A nanobody against a DnaA N-terminal domain-containing protein

The starting design was a nanobody of 113 residues, modelled against a DnaA N-terminal domain-containing protein from an unclassified member of the Acidobacteriota. The target sequence may represent just one domain of that protein. All structures and effects described here came from prediction, and no binding was measured. Residues are numbered sequentially along each chain, without an antibody numbering scheme.

Target: MPAAPLYAILNSEAGGAEPSNRAMTIWDQVLDALRPKMPAEDFRRWFGATAHASDSGDQITVWVPTESIRRHIVLHYGDAIDRALAALGRQNTLVRLIVGGGDEDDEEE

Starting nanobody: QVQLQESGGGLVQAGGSLRLSCAASGNLPSNEAMGWYRQAPGKEREFVAAIPDDGRTFYADSVKGRFTISRDNAKNTVYLQMNSLKPEDTAVYYCASGNLEYWGQGTQVTVSS

This is the structural model for those sequences.
């Protein structure tokens, strides 16, 4: 195992930040809802490097590291994310996944 | 509402260092991620680095190990420490909000060989 599961990393004091001083984002809450519903290896692979970027109320923006990961999440976990948002009272919120630098197919400029 | 202002660019020799700053004003949420992008003449704008509120940092492969992004939330300021600069790092560097809605005007970095 080259690295600890992301769940264990997220629950540690790694990086010096205290969890109690940082407000949970909506993406943190979605991830918490998803984690028990899939094998830990799959969660780490597809969600471990994702990060909350913004929450406007109508839309959340999530950074993902590669286009391959973005595509995989959209194709295979879109429904699970929608269900997690619904359980959090956010059923009308759109999720936008962006790769750092934008996706050529989603012209942003 | 939100304004982003970059500073710290300039001319530097290859192997040198620069530190860029991005000051945010207005109603930017404290949990908003912030990022740096760059654009060289005739090229597309490309991702350089990002720093969400959770203490993690993300980098383009081309800058890993040489650039360090950090933030000071009390000052609403994001920094990019650029070390071991190369001529291919020459670009206008832009600060951006996490949803890419707000952009600074950019600061020029020129690395001479």
């Amino acid at each position: 195992m080259p690295a600890a599961p992301l769940y264990a990393i997220l629950n540690s004091e790694a990086g010096g930040a205290e969890p109690s001083n940082r407000a949970m984002t909506i993406w943190d809450q979605v991830l918490d809802a998803l984690r028990p519903k899939m094998p830990a290896e799959d969660f780490r692979r597809w969600f471990g490097a994702t990060a909350h970027a913004s929450d406007s109320g109508d839309q959340i923006t999530v950074w993902v590291p590669t286009e391959s990961i973005r595509r995989h999440i959209v194709l295979h976990y879109g429904d699970a994310i929608d269900r997690a948002l619904a359980a959090l009272g956010r059923q009308n919120t759109l999720v936008r996944l962006i790769v750092g630098g934008g996706d050529e197919d989603d012209e942003e400029e | 509402q939100v304004q982003l202002q970059e500073s710290g660019g300039g001319l530097v020799q290859a192997g040198g260092s620069l530190r860029l700053s991005c000051a945010a004003s207005g109603n930017l949420p404290s949990n908003e991620a912030m990022g740096w992008y760059r654009q060289a003449p005739g090229k597309e704008r490309e991702f350089v680095a990002a720093i969400p509120d959770d203490g993690r940092t993300f980098y383009a492969d081309s800058v890993k190990g040489r650039f360090t992004i950090s933030r000071d939330n009390a000052k609403n300021t994001v920094y990019l420490q650029m070390n071991s600069l190369k001529p291919e790092d020459t670009a206008v560097y832009y600060c951006a909000s996490g949803n890419l809605e707000y952009w600074g005007q950019g600061t020029q970095v020129t690395v001479s060989s």

The nanobody sat against the target's strands. In CDR1, Ala33 packed on the target's Ala53 and shared a backbone hydrogen bond with it, while Glu32 hydrogen bonded to the target's Ser54. In CDR2, Pro52, Arg56 and Phe58 gathered around the target's Ala51, and Arg56 also bonded to the backbone of its Gly48 and Thr50. The nanobody's Tyr37, Phe47 and Ala50 lay against the target's Trp63. In CDR3, the backbones of Gly98 and Asn99 bonded to the target's Trp63 and Arg96, respectively, and Leu100 rested on its Ile98.

Each mutant was made from the best design so far, called the baseline, and compared with it. Mutations were always in the nanobody.

Changing proline 52 to arginine, in CDR2, was predicted to destabilize the complex. The proline had packed on the target's Ala51, whereas the mutant could not be placed with confidence. A long, charged side chain probably suited that small nonpolar contact poorly.

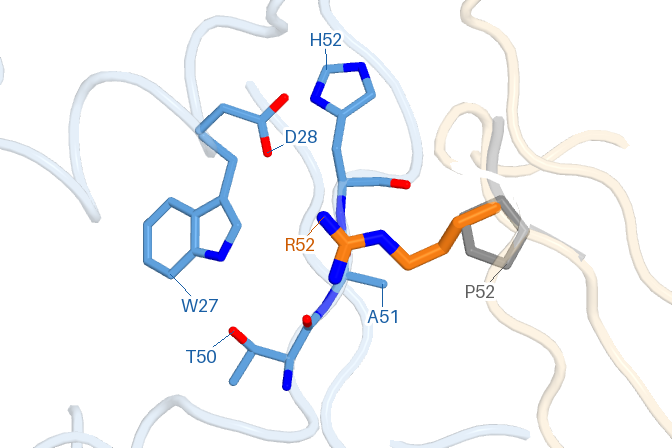
Proline 52 to arginine overlaid on the baseline pose near the target's Thr50, Ala51 and His52, with the old side chain gray, the new one orange and target residues blue. These views use one predicted model apiece and draw its polar contacts as dashes; the text follows the consensus of the predictions, so the two can differ.

The mutation of asparagine 31 to tyrosine, in CDR1, gave a poorer predicted binder. Asn31 had only grazed the target's Thr25, His52 and Ala53, and with tyrosine no reliable arrangement emerged. A rigid aromatic ring may have been hard to accommodate there.

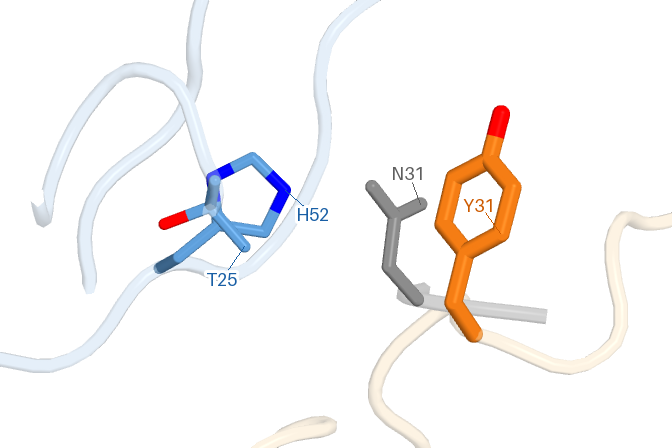
Asparagine 31 to tyrosine overlaid on the baseline pose, beside the target's Thr25 and His52.

A double mutant in CDR2, aspartate 54 to glutamate with phenylalanine 58 to isoleucine, was disfavored by the calculation. Asp54 had brushed the target's Arg22, and Phe58 had covered its Ala49 and Ala51. The substitutions preserved charge and hydrophobicity, respectively, yet the pose became uncertain. Either change of shape could have been responsible.

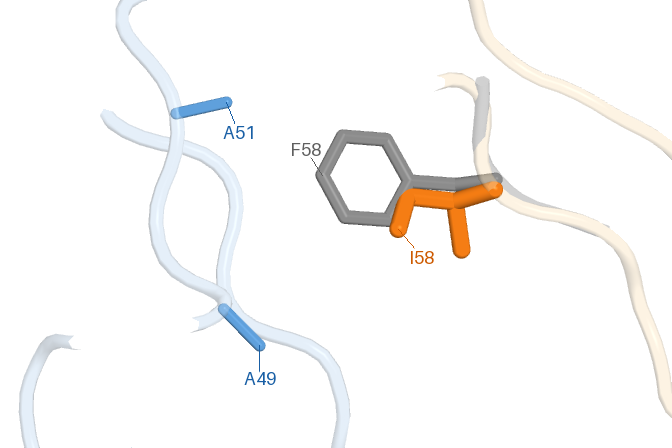
Phenylalanine 58 to isoleucine overlaid on the baseline pose, with the target's Ala49 and Ala51.

In CDR3, glycine 98 to glutamate was predicted to be harmful. The glycine had hydrogen bonded through its backbone to the target's Trp63, and the mutant had no dependable pose. Where a backbone comes this close to its partner, there may be little room for a side chain, especially a charged one.

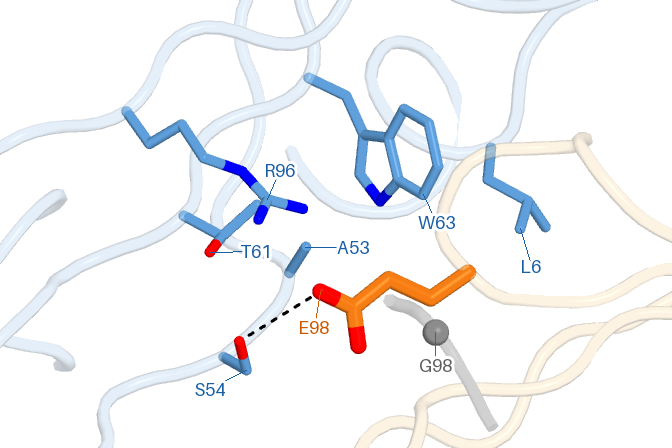
Glycine 98 to glutamate among the target's Ser54, Thr61, Trp63 and Arg96.

The calculation disfavored aspartate 54 to glycine. The aspartate had made only marginal contact with the target's Arg22, so the contacts did not explain why the mutant's placement became doubtful. Aspartate may have helped to shape CDR2 in a way that neither glycine nor the longer glutamate reproduced.

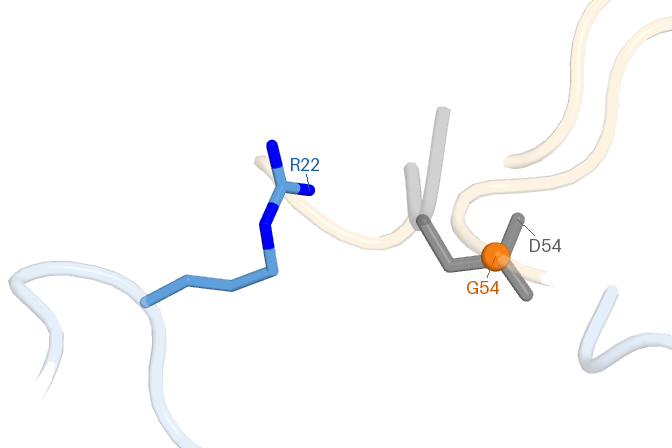
Aspartate 54 to glycine near the target's Arg22.

Replacing the neighboring aspartate 53 with tyrosine was predicted to destabilize the complex. Asp53 had also lain at the fringe of the target's Arg22, and the mutant did not settle into a credible pose. Opposite charges attract even without close packing, so losing the carboxylate may have mattered.

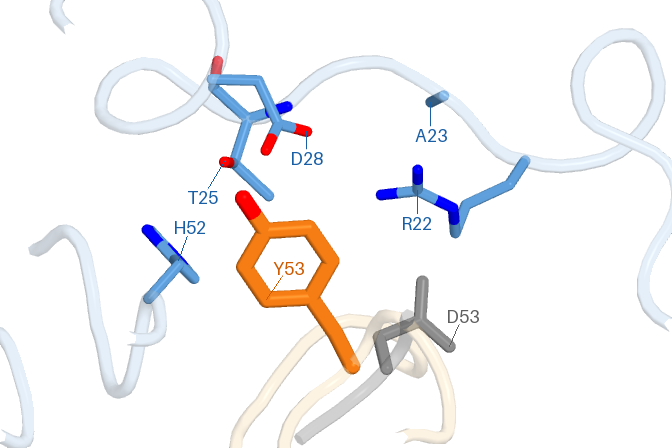
Aspartate 53 to tyrosine overlaid on the baseline pose, near the target's Arg22, Thr25 and His52.

Changing asparagine 31 to glutamine produced a far better predicted binder. Where asparagine had only skimmed the surface, glutamine hydrogen bonded to the backbone of the target's Ala23 and packed on its Thr25. The extra methylene apparently let the same amide group reach this target loop. The pose also shifted, and the nanobody's Phe47 gained contact with the target's Gly101. This mutant became the baseline.

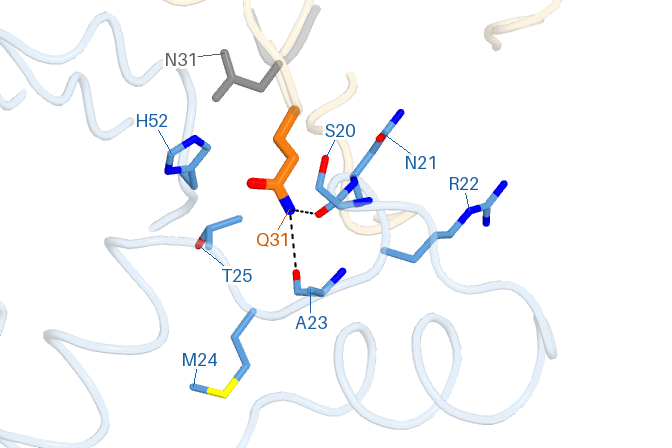
Asparagine 31 to glutamine beside the target's Arg22, Ala23, Met24 and Thr25.

Leucine 100 to serine, in CDR3, was strongly disfavored. In the new baseline, the leucine had packed on the target's Ile98, Gly102 and Asp103, but with serine the nanobody could not be positioned reliably. A small hydroxyl side chain was probably unable to replace the hydrophobic cover that leucine gave the target's isoleucine.

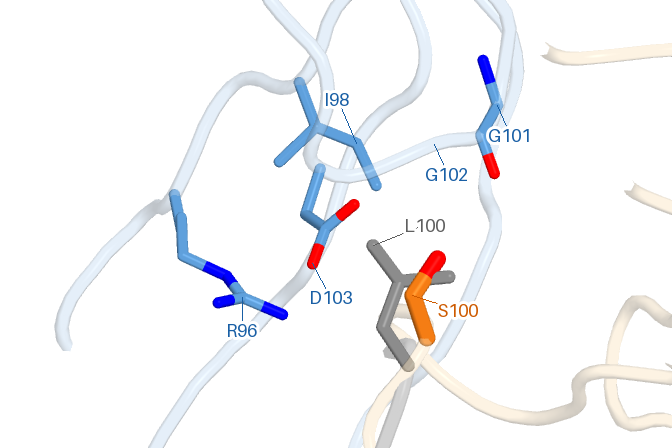
Leucine 100 to serine overlaid on the baseline pose, with the target's Ile98, Gly102 and Asp103.

Isoleucine 51 to tryptophan, in CDR2, was predicted to be very harmful. Ile51 had scarcely met the target's Trp63, so direct contacts did not account for the mutant's uncertain pose. This position commonly points into a nanobody's own core, where a large ring could disturb the support for CDR2.

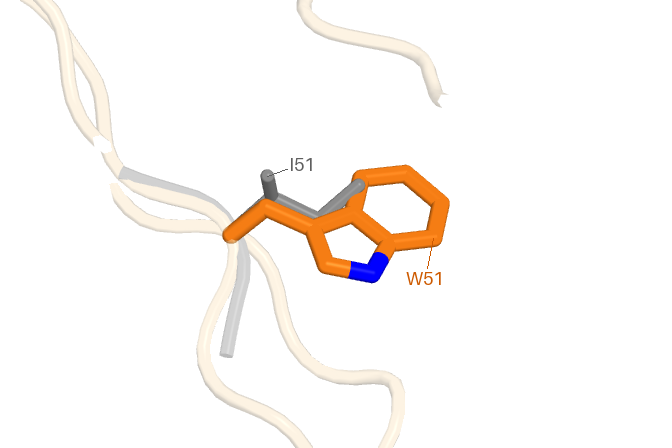
Aspartate-flanked CDR2 position 51 overlaid on the baseline pose as isoleucine changes to tryptophan, with no target residue close enough to draw.

With aspartate 53 changed to leucine, the design was a much poorer predicted binder. The aspartate had lightly touched the target's Asn11 and Arg22, and the leucine mutant had no trustworthy placement. Leucine, like tyrosine, removed a negative charge near the arginine, which suggested that this polar edge preferred an acid.

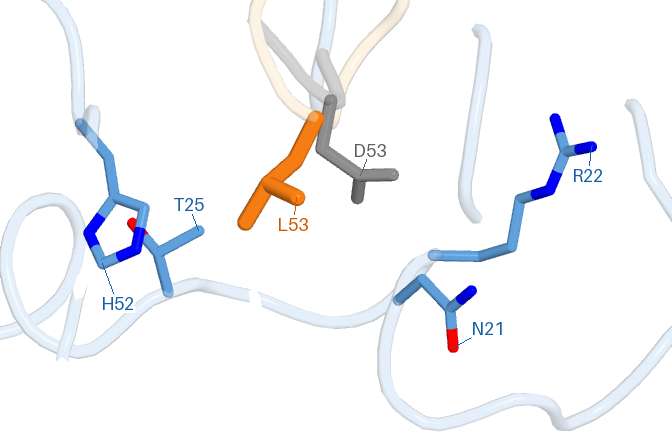
Aspartate 53 to leucine overlaid on the baseline pose, near the target's Asn21, Arg22 and Thr25.

Combining alanine 33 to glycine with asparagine 99 to histidine was predicted to destabilize the complex. Gly33 kept the backbone hydrogen bond with the target's Ala53 but lost the alanine's packing on that residue and on Trp63. His99 retained the backbone bond to the target's Arg96 and the contact with its Ser54, while exchanging contact with its Thr61 for Ser56. The pose shifted too. Losing a well-placed methyl group was a plausible cost, although the two mutations could not be judged separately.

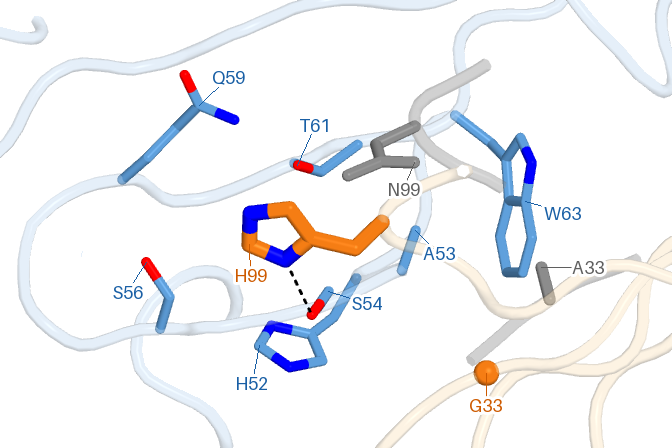
Alanine 33 to glycine and asparagine 99 to histidine, with the target's Ala53, Ser54, Ser56, Thr61 and Trp63.

The calculation heavily disfavored isoleucine 51 to proline. Again the only contact at stake was a faint one with the target's Trp63, yet the model could not seat the mutant with confidence. Proline restricts the backbone and has no amide hydrogen to donate. Together with the tryptophan result, this suggested a structural role for the isoleucine.

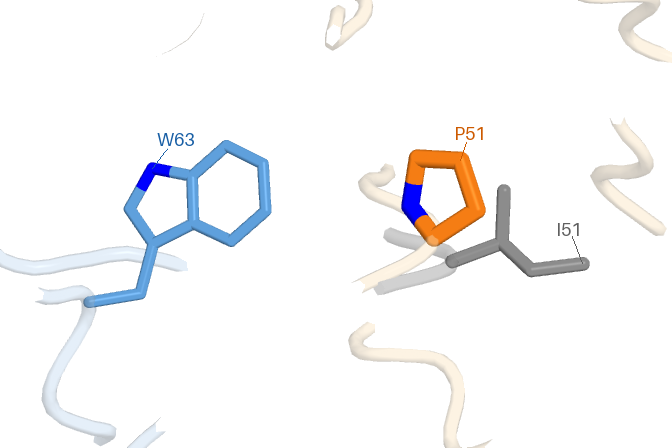
Isoleucine 51 to proline near the target's Trp63.

Glutamine 31 to leucine was predicted to destabilize the complex greatly. Glutamine had bonded to the backbone of the target's Ala23 and lain against its Thr25, while leucine left the pose unresolved. Leucine has similar bulk but no side-chain hydrogen bonding group. Taken with asparagine and tyrosine, it implied that the site needed a flexible polar side chain of the right length.

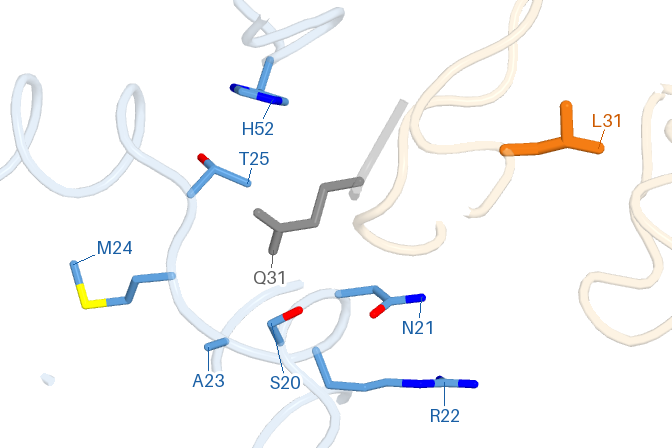
Glutamine 31 to leucine overlaid on the baseline pose, beside the target's Ala23 and Thr25.

The pairing of alanine 50 to aspartate with leucine 100 to arginine gave a far poorer predicted binder. Ala50 had rested on the target's Trp63, and Leu100 on its Ile98 and the nearby loop. No convincing pose remained. Both mutations put a charge into a largely nonpolar contact, so either might have been costly.

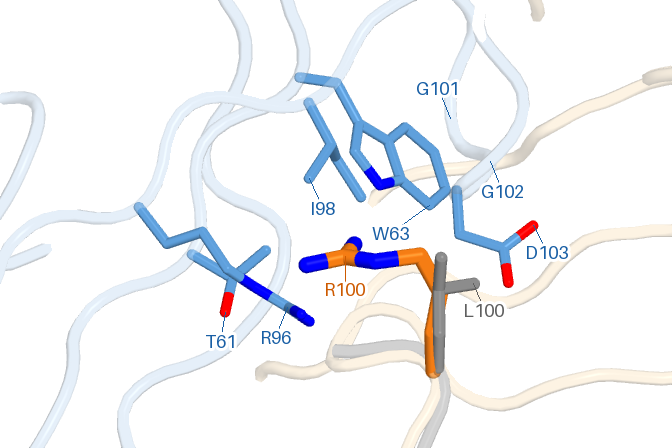
Leucine 100 to arginine overlaid on the baseline pose, with the target's Arg96, Ile98 and Asp103.

In CDR1, glutamate 32 to arginine was predicted to be highly harmful. Glu32 had both packed on and hydrogen bonded to the target's Ser54, and the mutant's position was indeterminate. Arginine is longer and its side chain donates hydrogen bonds, so it probably could not stand in for a carboxylate acceptor.

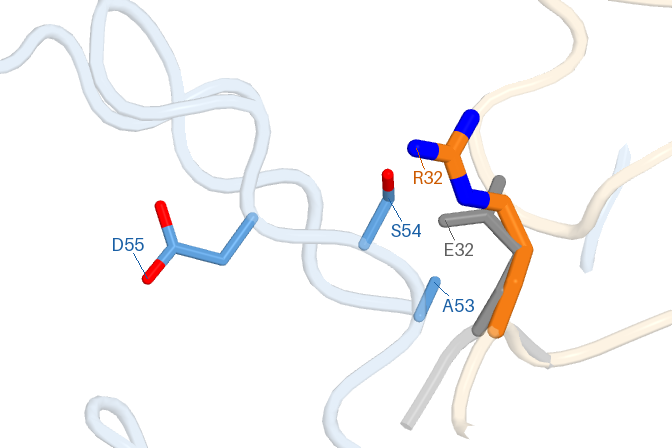
Glutamate 32 to arginine overlaid on the baseline pose, against the target's Ala53, Ser54 and Asp55.

Arginine 56 to aspartate together with leucine 100 to glutamine was strongly disfavored. Arg56 had bonded to the backbone of the target's Thr50 and packed on its Ala51, while Leu100 had covered its Ile98. The mutant could not be docked reliably. Aspartate lacks arginine's reach and donor groups, and glutamine is less hydrophobic than leucine, but their shares of the loss were unknown.

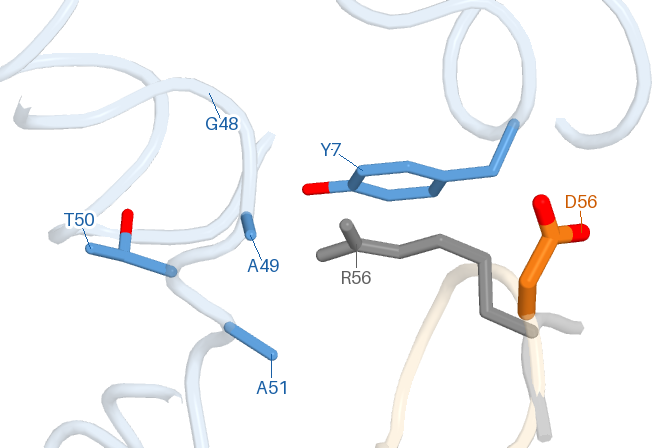
Arginine 56 to aspartate overlaid on the baseline pose, near the target's Gly48, Thr50 and Ala51.

Proline 52 to phenylalanine was predicted to stabilize the complex. Proline had packed only on the target's Ala51, whereas the aromatic ring also reached its His52, Ala53 and Trp63. The pose shifted, and the nanobody's Phe58 lost its contact with the target's Ala51. The contrast with arginine suggested that this position could take a large side chain provided it was nonpolar. Phe52 joined Gln31 in the baseline.

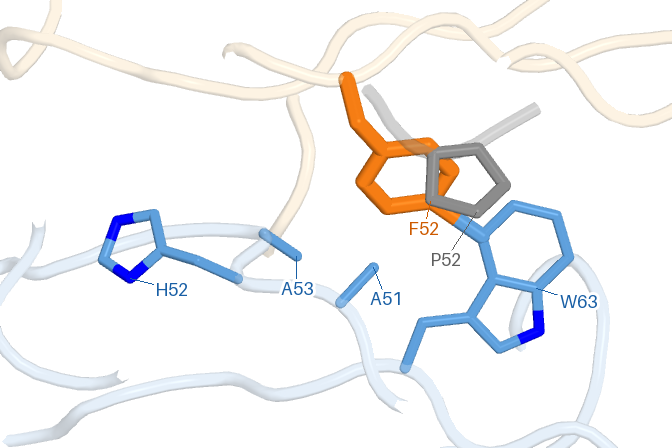
Proline 52 to phenylalanine against the target's Ala51, His52, Ala53 and Trp63.

The calculation favored phenylalanine 58 to leucine combined with asparagine 99 to serine. Phe58 had by then been packing on the target's Trp63, and leucine kept that contact while adding its Gly100. Ser99 gave up the asparagine's packing on the target's Ser54 and Thr61 but preserved the backbone bond to its Arg96. As the pose shifted, the nanobody's Gly98 regained its backbone bond to the target's Trp63. The smaller side chains may have allowed a closer fit, though neither could be credited alone. Both mutations were carried forward.

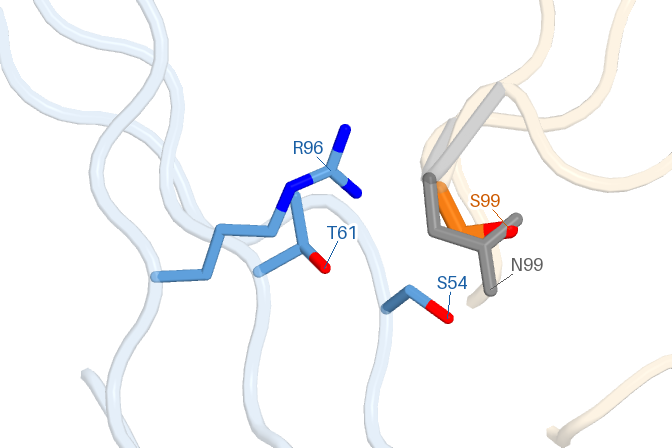
Asparagine 99 to serine beside the target's Ser54, Thr61 and Arg96.

Glycine 98 to proline with leucine 100 to glutamine was predicted to destabilize the complex severely. Gly98 had held the backbone bond to the target's Trp63, and Leu100 had packed on its Ile98. The mutant had no well-supported pose. Proline, like glutamate, added bulk where there was probably little space, and glutamine again put a polar group at a hydrophobic contact. The two effects could not be separated.

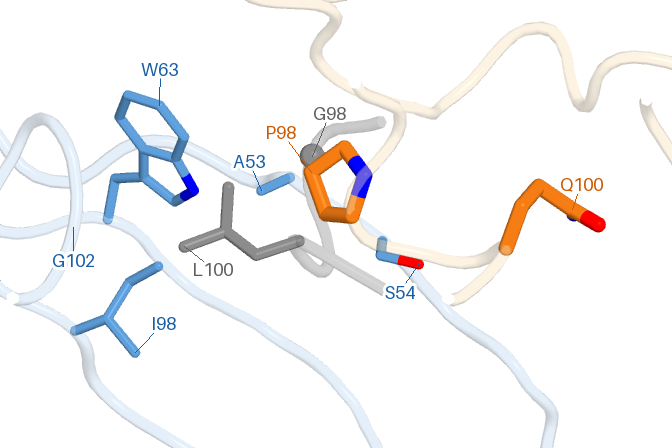
Glycine 98 to proline and leucine 100 to glutamine overlaid on the baseline pose, with the target's Trp63 and Ile98.

The best design overall carried Gln31, Phe52, Leu58 and Ser99. It was a far better predicted binder than the starting nanobody, and its interface was modelled with confidence.

Final nanobody: QVQLQESGGGLVQAGGSLRLSCAASGNLPSQEAMGWYRQAPGKEREFVAAIFDDGRTLYADSVKGRFTISRDNAKNTVYLQMNSLKPEDTAVYYCASGSLEYWGQGTQVTVSS

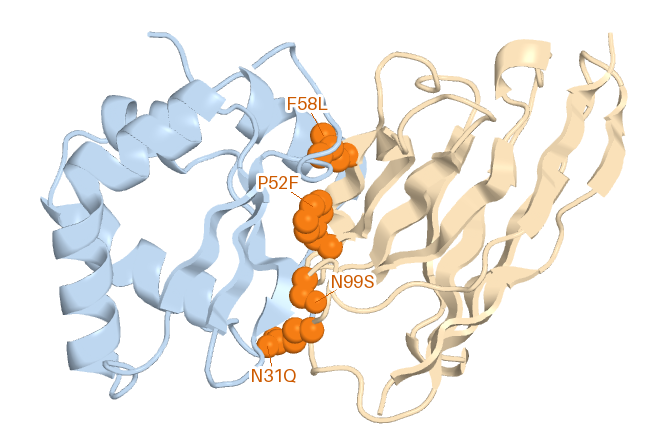
The whole final complex, with the target pale blue, the nanobody pale orange and side chains that differ from the start shown as orange spheres.

The predictions favored nonpolar packing around the target's Ala51 and Trp63. In the final model, the nanobody's Phe52 spanned both residues, and its Phe47, Ala50 and Leu58 also pressed on the tryptophan. Leu100 covered the target's Ile98, and every mutant that made this position polar or charged was disfavored, although only serine was tested alone.

Backbone hydrogen bonds tied the nanobody's Ala33, Gly98 and Ser99 to the target's Ala53, Trp63 and Arg96, respectively, and the favored designs had small side chains at these positions. Around the edge, the predictions favored polar groups with suitable reach: Gln31 for the target's Ala23 backbone, Glu32 for its Ser54, and Asp53, which ultimately formed a salt bridge with its Arg22. Asp54 packed on that same arginine, and Arg56 bonded to the target's Thr50 backbone. The nanobody's Glu44 remained close to the target's Asp106, a possible repulsion that was never tested.

The calculations argued against charges in the nonpolar contacts, against adding a side chain at the nanobody's position 98, and against trading its polar edge residues for hydrophobic ones. They also favored keeping its Ile51, which seemed to matter despite having almost no contact with the target.